Designing a nanobody against bacteriohemerythrin

The target was a bacteriohemerythrin from Burkholderiales, with this sequence: MAYFEWADDMVIDGGAIDADHRHLVDLVNQLHSATTEGRGMEVVETILKELLAYTAEHLQREEQRMAELQFPDLERHRLTHAKFIADLQALRARFEAGSIAVAAQLSAVLRDWLSLHIRRGDKELLRFVQRRQRA

The starting design was a nanobody: EVQLVESGGGVVQPGGSLRLSCAASGFTVKDDAMYWYRQAAGIERELIARIYPTGRIEYVDSVKGRFTISRDNSENTMYLQMNSLRAEDTGLYYCAKQELPEEGYGIYYIWGQGTLVTVSS

A model of the two together, with the target as the first chain:
Amino acid sequence: MAYFEWADDMVIDGGAIDADHRHLVDLVNQLHSATTEGRGMEVVETILKELLAYTAEHLQREEQRMAELQFPDLERHRLTHAKFIADLQALRARFEAGSIAVAAQLSAVLRDWLSLHIRRGDKELLRFVQRRQRA
Amino acid sequence: EVQLVESGGGVVQPGGSLRLSCAASGFTVKDDAMYWYRQAAGIERELIARIYPTGRIEYVDSVKGRFTISRDNSENTMYLQMNSLRAEDTGLYYCAKQELPEEGYGIYYIWGQGTLVTVSS
């Protein structure tokens, strides 16, 4: 049983967005395993670096998609995304200054944020696309 | 100061090969996600390949099987081996790394100057 399990209510587009989300879920699980198995700070830091870079790429792709679709709440999503990236940068800095135990807290924070991002934030995009298709 | 300098571009016939280099300074290529982009005339830059600190590599479909990204940590250099080149591969090739601000919005990239690849008969 994975620490962060994919669920049917996380499906957004059946395509590129979902592929990104599945990979982010996998990275959170890798981070969790590395910390619980005591794999060392260098291994945990390497996974966290990829997670941060991939999150930034993913959010930029989402924003581009929202712009292409003329999604009305694009700017609110951009602000939310910018805050999350800043929070991740701060958490990474704290991890690099602290112990391996801080990374276990990071796994939970990342899981909870990503779950909320997908299930609530990105569902707004799905509902917008569905309403437009019915018109 | 973070800098990226591309080299290795040139003119090649279809089916030919080129190897691009991206020499980095001010950071360690192993520690950051690194990217290759290309820009054809009149088109926005497009991502073609990326490599992560874990060693995970991704390619866009149009170059899979033809291009290979790698890095040499002792030379602090990333490479792009391009084989079976086609006319549509013509463009200015850039390497990049992300620069993420501590505050505010946006993902910024630090770019090299670009190196020109021309595939023509």
């Amino acid at each position: 049983m994975a620490y962060f399990e994919w669920a049917d209510d996380m499906v957004i587009d059946g395509g590129a967005i979902d592929a990104d989300h599945r990979h982010l879920v996998d990275l959170v699980n890798q981070l969790h395993s590395a910390t619980t198995e005591g794999r060392g700070m260098e291994v945990v830091e390497t996974i966290l670096k990829e997670l941060l870079a991939y999150t930034a790429e993913h959010l930029q792709r989402e924003e581009q998609r929202m712009a292409e679709l003329q999604f009305p709440d694009l700017e609110r999503h951009r602000l939310t995304h910018a805050k999350f990236i800043a929070d991740l940068q701060a958490l990474r800095a704290r991890f690099e200054a602290g112990s391996i135990a801080v990374a276990a807290q990071l796994s939970a924070v990342l899981r909870d944020w990503l779950s909320l991002h997908i299930r609530r934030g990105d569902k707004e995009l799905l509902r917008f696309v569905q309403r437009r298709q019915r018109a | 100061e973070v800098q990226l300098v591309e080299s290795g571009g040139g003119v090649v016939q279809p089916g030919g090969s080129l190897r691009l280099s991206c020499a980095a300074s001010g950071f360690t290529v192993k520690d950051d996600a690194m990217y290759w982009y290309r820009q054809a005339a009149g088109i926005e830059r497009e991502l073609i390949a990326r490599i992560y600190p874990t060693g995970r590599i991704e390619y866009v479909d149009s170059v899979k099987g033809r291009f290979t990204i790698s890095r040499d940590n002792s030379e602090n250099t990333m490479y792009l081996q391009m084989n079976s080149l086609r006319a549509e591969d013509t463009g200015l090739y850039y390497c990049a790394k992300q620069e993420l601000p501590e505050e505010g919005y946006g993902i910024y990239y630090i770019w090299g100057q670009g190196t020109l690849v021309t595939v023509s008969s």

All structures and outcomes here were computed, and none was measured. Residues are numbered sequentially along each chain, not by an antibody scheme.

The nanobody sat against a helical face of the target. In CDR1, Asp31 formed a salt bridge with target Lys49. Binder Tyr35, Arg50 and Tyr52 converged on target Glu57, while CDR2 residues Tyr52, Thr54 and Arg56 surrounded target Glu50. From CDR3, Gln98, Leu100, Tyr105 and Ile107 covered a patch that included target Ala53, Ala56, Gln60 and Ala82. Each variant was made from the best design so far, called the reference, and compared with it.

1. The first variant combined Y52L and G104R. Binder Tyr52 had lain against target Glu50, Ala53, Tyr54 and Glu57, hydrogen bonding to the last, while Gly104 grazed target Ala82. Predicted affinity fell sharply. Leucine kept only target Glu50 and Tyr54, the arginine found no steady partner, and binder Arg56 lost its salt bridge. Leucine may have been a poor substitute for a broad ring, though the changes were not separated.

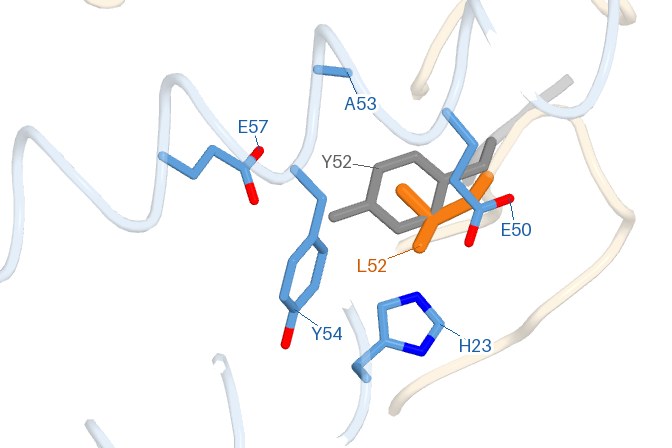
Y52L near target Glu50, Ala53, Tyr54 and Glu57, with the old side chain gray, the new one orange and target residues blue. Throughout, dashed lines are the polar contacts of just the one model drawn; the text follows the consensus of the predictions, so the two can differ.

2. Y52V replaced the same tyrosine, alongside Y109T at a CDR3 residue that only brushed target Gln60. The pair was predicted to be very harmful. The nanobody could no longer be placed reliably, perhaps because valine was too short to fill the ring's space.

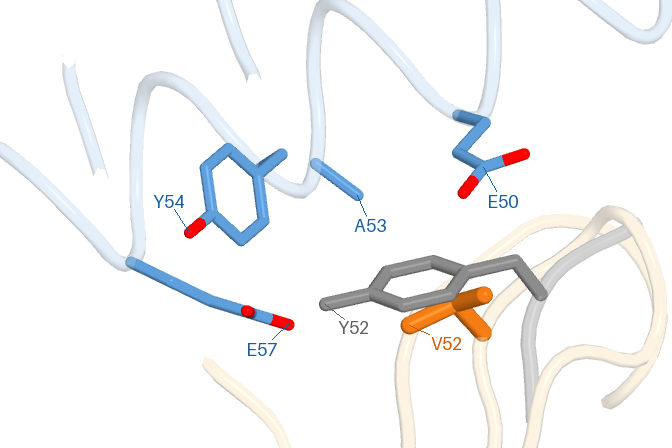
Y52V with target Glu50, Ala53, Tyr54 and Glu57.

3. P53I changed the CDR2 proline that rested on target Lys49. This variant was far inferior by the score. No dependable pose emerged, so contacts could not explain the loss. Proline restricts the backbone and may have held the loop in shape.

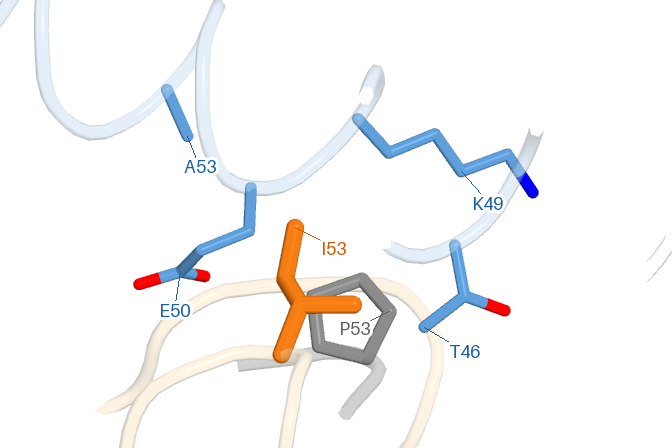
P53I with target Thr46, Lys49, Glu50 and Ala53.

4. R56T shortened the binder arginine that hydrogen bonded to target His23 and formed a salt bridge with target Glu50. The change was predicted to be neutral. The new threonine and the backbone of binder Thr54 hydrogen bonded to target Glu50, as binder Glu58 did to target Tyr54. These gains may have offset the lost contacts.

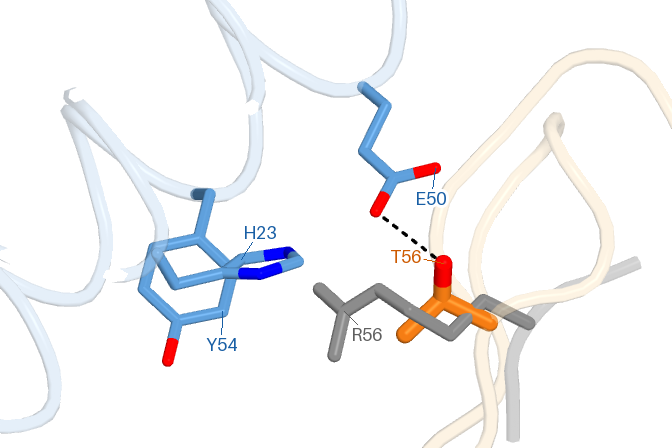
R56T with target His23, Glu50 and Tyr54.

5. D31E lengthened the binder's partner for target Lys49, and T54S trimmed a threonine lying against target Thr46, Ile47 and Glu50. The variant underperformed in silico. The salt bridge and the hydrogen bond to target Glu50 survived, but both positions lost their packing, suggesting that polar links alone were not enough.

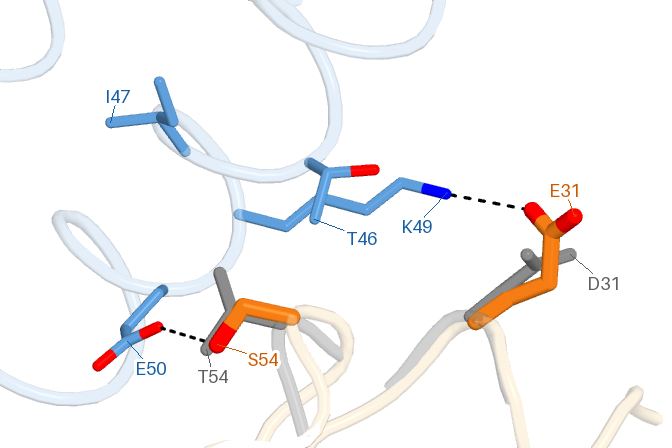
T54S and D31E with target Thr46, Ile47, Lys49 and Glu50.

6. R56Y put an aromatic ring in place of the arginine that reached target His23 and Glu50. Predicted affinity rose greatly, and this variant became the reference. The tyrosine lay against target His23, binder Thr54 gained a backbone hydrogen bond to target Glu50, and binder Glu58 touched and hydrogen bonded to target Tyr54, although CDR3 lost some packing. R56T had brought the same hydrogen bonds without benefit, so the ring's fit against histidine was the likelier cause.

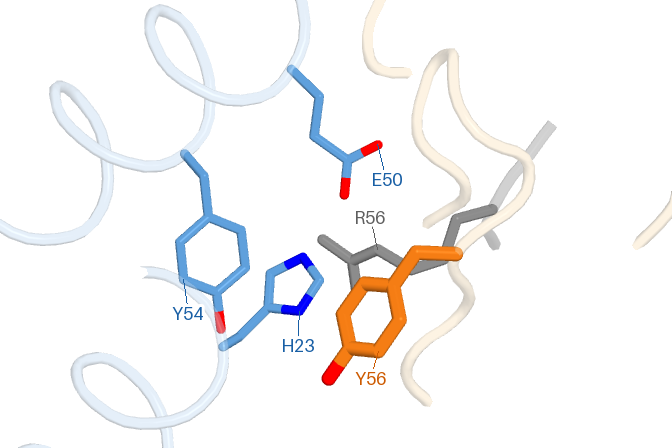
R56Y with target His23, Glu50 and Tyr54.

7. P53N replaced the proline, which now touched target Lys49 and Glu50. The change was predicted to be deleterious. Asparagine hydrogen bonded to the target backbone and binder Asp32 paired with target Lys49, but binder Asp31 lost its salt bridge and binder Thr54 lost part of its hold. The new polar contacts apparently did not repay the disturbance around them.

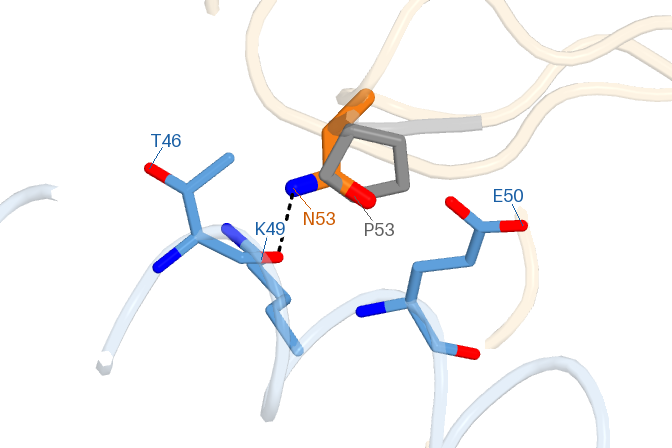
P53N with target Thr46, Lys49 and Glu50.

8. E58K reversed the charge of the binder glutamate that leaned on and hydrogen bonded to target Tyr54. It was predicted to be harmless. Lysine hardly reached that ring, suggesting that the glutamate's contact had contributed little.

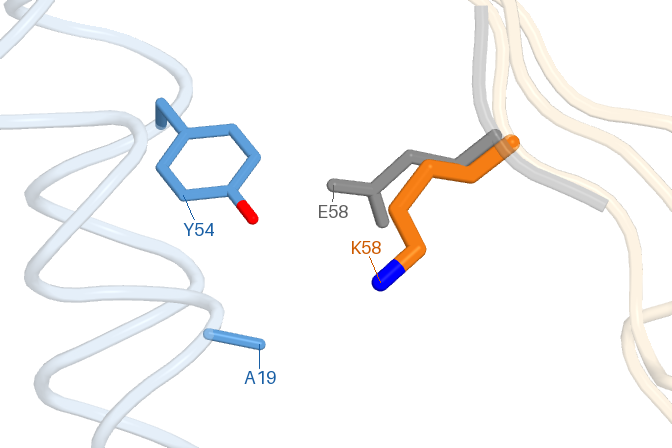
E58K with target Ala19 and Tyr54.

9. Y52R replaced the tyrosine set among target Glu50, Tyr54 and Glu57, while E102T altered a CDR3 residue with no lasting contact. The variant underperformed badly in silico, and its placement on the target was uncertain. A positive charge near glutamates might seem suitable, but flexible arginine probably could not stand in for the ring.

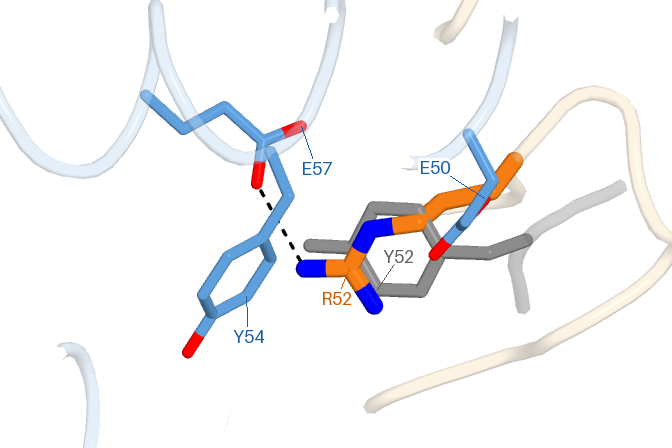
Y52R with target Glu50, Tyr54 and Glu57.

10. E58D shortened the binder glutamate beside target Tyr54. Predicted affinity stayed about level. Aspartate made no steady contact, again implying that the hydrogen bond was dispensable.

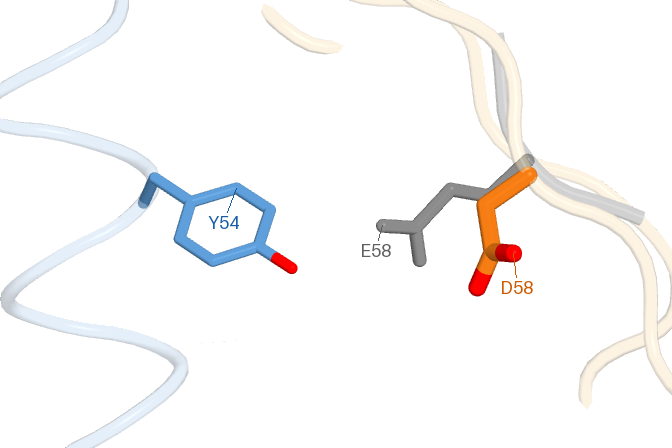
E58D with target Tyr54.

11. E102D shortened the CDR3 glutamate that had no regular partner on the target. The change was predicted to be neutral. Aspartate had none either, as expected for a position outside the interface.

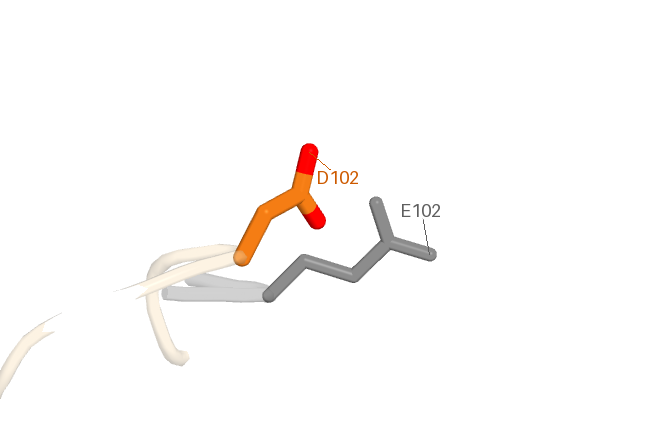
E102D, with no target residue close enough to be drawn.

12. D31W replaced the aspartate paired with target Lys49, and P53L replaced the proline against target Lys49 and Glu50. Together they were predicted to be harmful. Tryptophan spread over target Glu42, Glu45, Thr46 and Lys49, and leucine kept the proline's contacts, but binder Thr54 lost target Thr46. Giving up the salt bridge, the proline's rigidity or both may have outweighed the added surface.

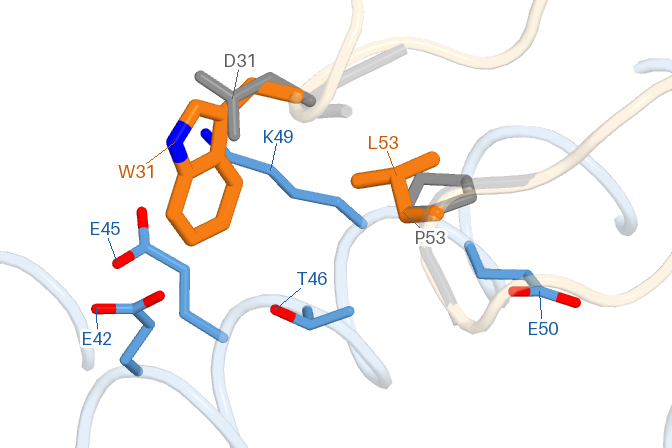
P53L and D31W with target Glu42, Glu45, Thr46, Lys49 and Glu50.

13. Y52F removed the hydroxyl that bonded to target Glu57, and Y105V removed a CDR3 ring resting on target Ala82 and Ile85. The variant roughly matched the reference by the score. Phenylalanine stayed against target Glu50 and Tyr54, valine lost touch with the target, and binder Leu100 regained target Ala56. Set beside the leucine, valine and arginine variants, this suggested that binder position 52 needed its ring more than its hydroxyl.

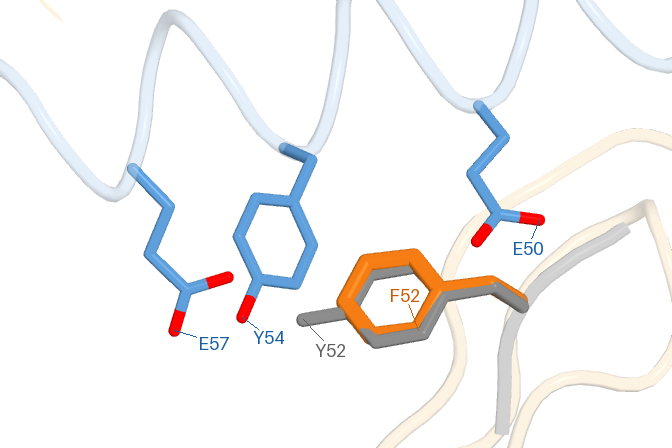
Y52F with target Glu50, Tyr54 and Glu57.

14. Y56R returned the tyrosine on target His23 to arginine, and E58D shortened the glutamate on target Tyr54. Predicted affinity fell steeply. Arginine hydrogen bonded to target His23 again, but binder Pro53 lost its packing with target Glu50, and binder Thr54 lost its backbone bond to it. Since E58D alone had been neutral, removing the tyrosine was probably the main cause.

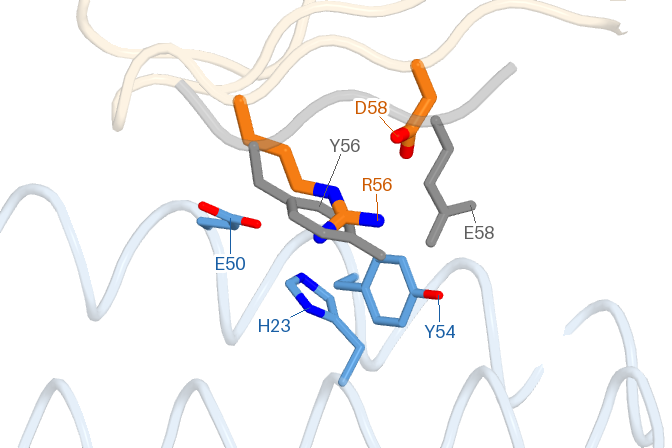
Y56R and E58D with target His23, Glu50 and Tyr54.

15. E58I replaced the glutamate on target Tyr54, and L100I reshaped the CDR3 leucine touching target Leu52. The variant outperformed the reference in silico and took its place. Binder Ile58 rested on target Tyr54 without a hydrogen bond, while binder Ile100 reached target Ala56 as well as Leu52. Better nonpolar packing was a plausible reason, but neither change could be credited alone.

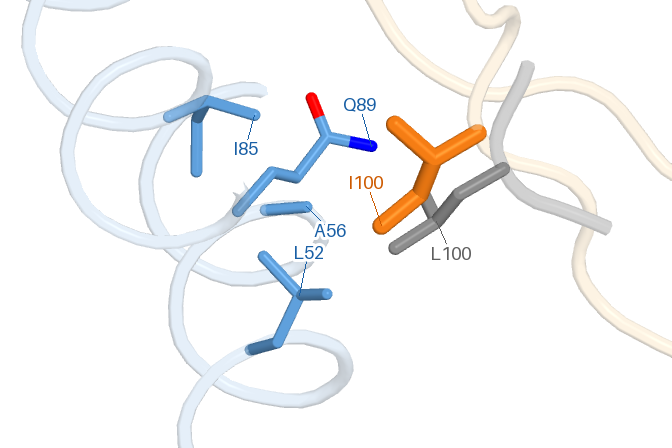
L100I with target Leu52, Ala56, Ile85 and Gln89.

16. Y105E replaced a tyrosine that now touched target Ala82 and hydrogen bonded to target Glu63, while I107Y enlarged a residue lying across target Ala56, Glu57 and Gln60. The pair was predicted to be neutral. The new glutamate made no stable contact, whereas binder Tyr107 kept the packing and hydrogen bonded to target Gln60. A loss and a gain may have cancelled, or both may have been small.

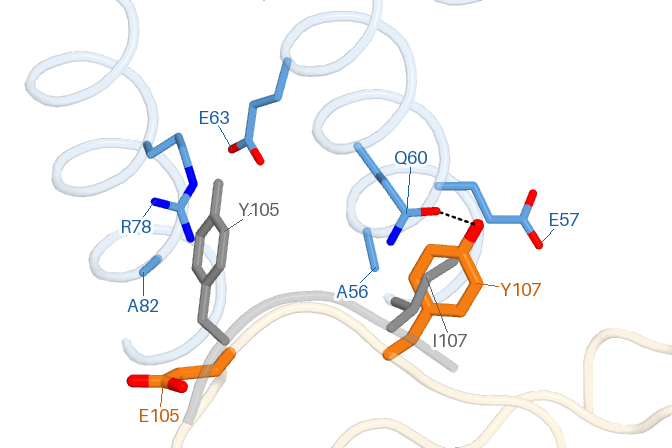
I107Y and Y105E with target Ala56, Glu57, Gln60, Glu63 and Ala82.

17. T54Y enlarged the binder threonine that sat against target Thr46, Ile47 and Glu50, bonding to Glu50 through both side chain and backbone. It was predicted to be harmless. Tyrosine kept the packing and backbone bond and reached target Gln30, which perhaps compensated for the lost side-chain bond.

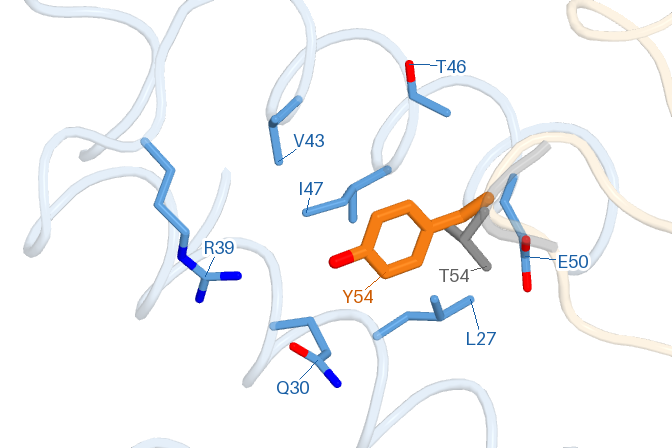
T54Y with target Gln30, Thr46, Ile47 and Glu50.

The best design was variant 15, which carried R56Y, E58I and L100I. It was far superior to the start by the score, and its interface was modelled with confidence.

Its sequence was: EVQLVESGGGVVQPGGSLRLSCAASGFTVKDDAMYWYRQAAGIERELIARIYPTGYIIYVDSVKGRFTISRDNSENTMYLQMNSLRAEDTGLYYCAKQEIPEEGYGIYYIWGQGTLVTVSS

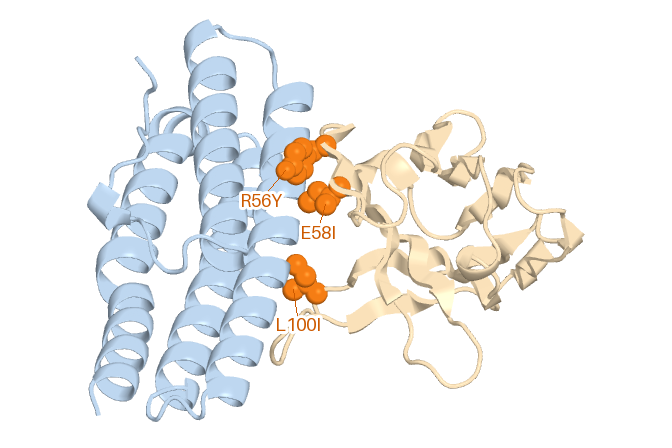
The whole final complex, with the target pale blue, the binder pale orange and the side chains that differ from the start as orange spheres.

Against this target, the predictions favored an interface built on CDR2. They preferred an aromatic ring at binder position 52, against target Glu50 and Tyr54, and tyrosine at binder position 56, against target His23. Between these, they favored proline at 53 and, more tentatively, a side chain at 54 large enough to reach target Thr46 and Ile47, such as threonine or tyrosine. Isoleucines at binder positions 58 and 100 helped as a pair, covering target Tyr54, Leu52 and Ala56.

The best design also kept binder Asp31 paired with target Lys49, and binder Tyr35 and Arg50 on target Glu57, though their individual value was not tested. Binder positions 58, 102 and 105 tolerated substitution. The predictions argued against nonaromatic residues at 52, replacing Pro53, or returning to arginine at 56, and they generally favored close packing over extra hydrogen bonds or charges.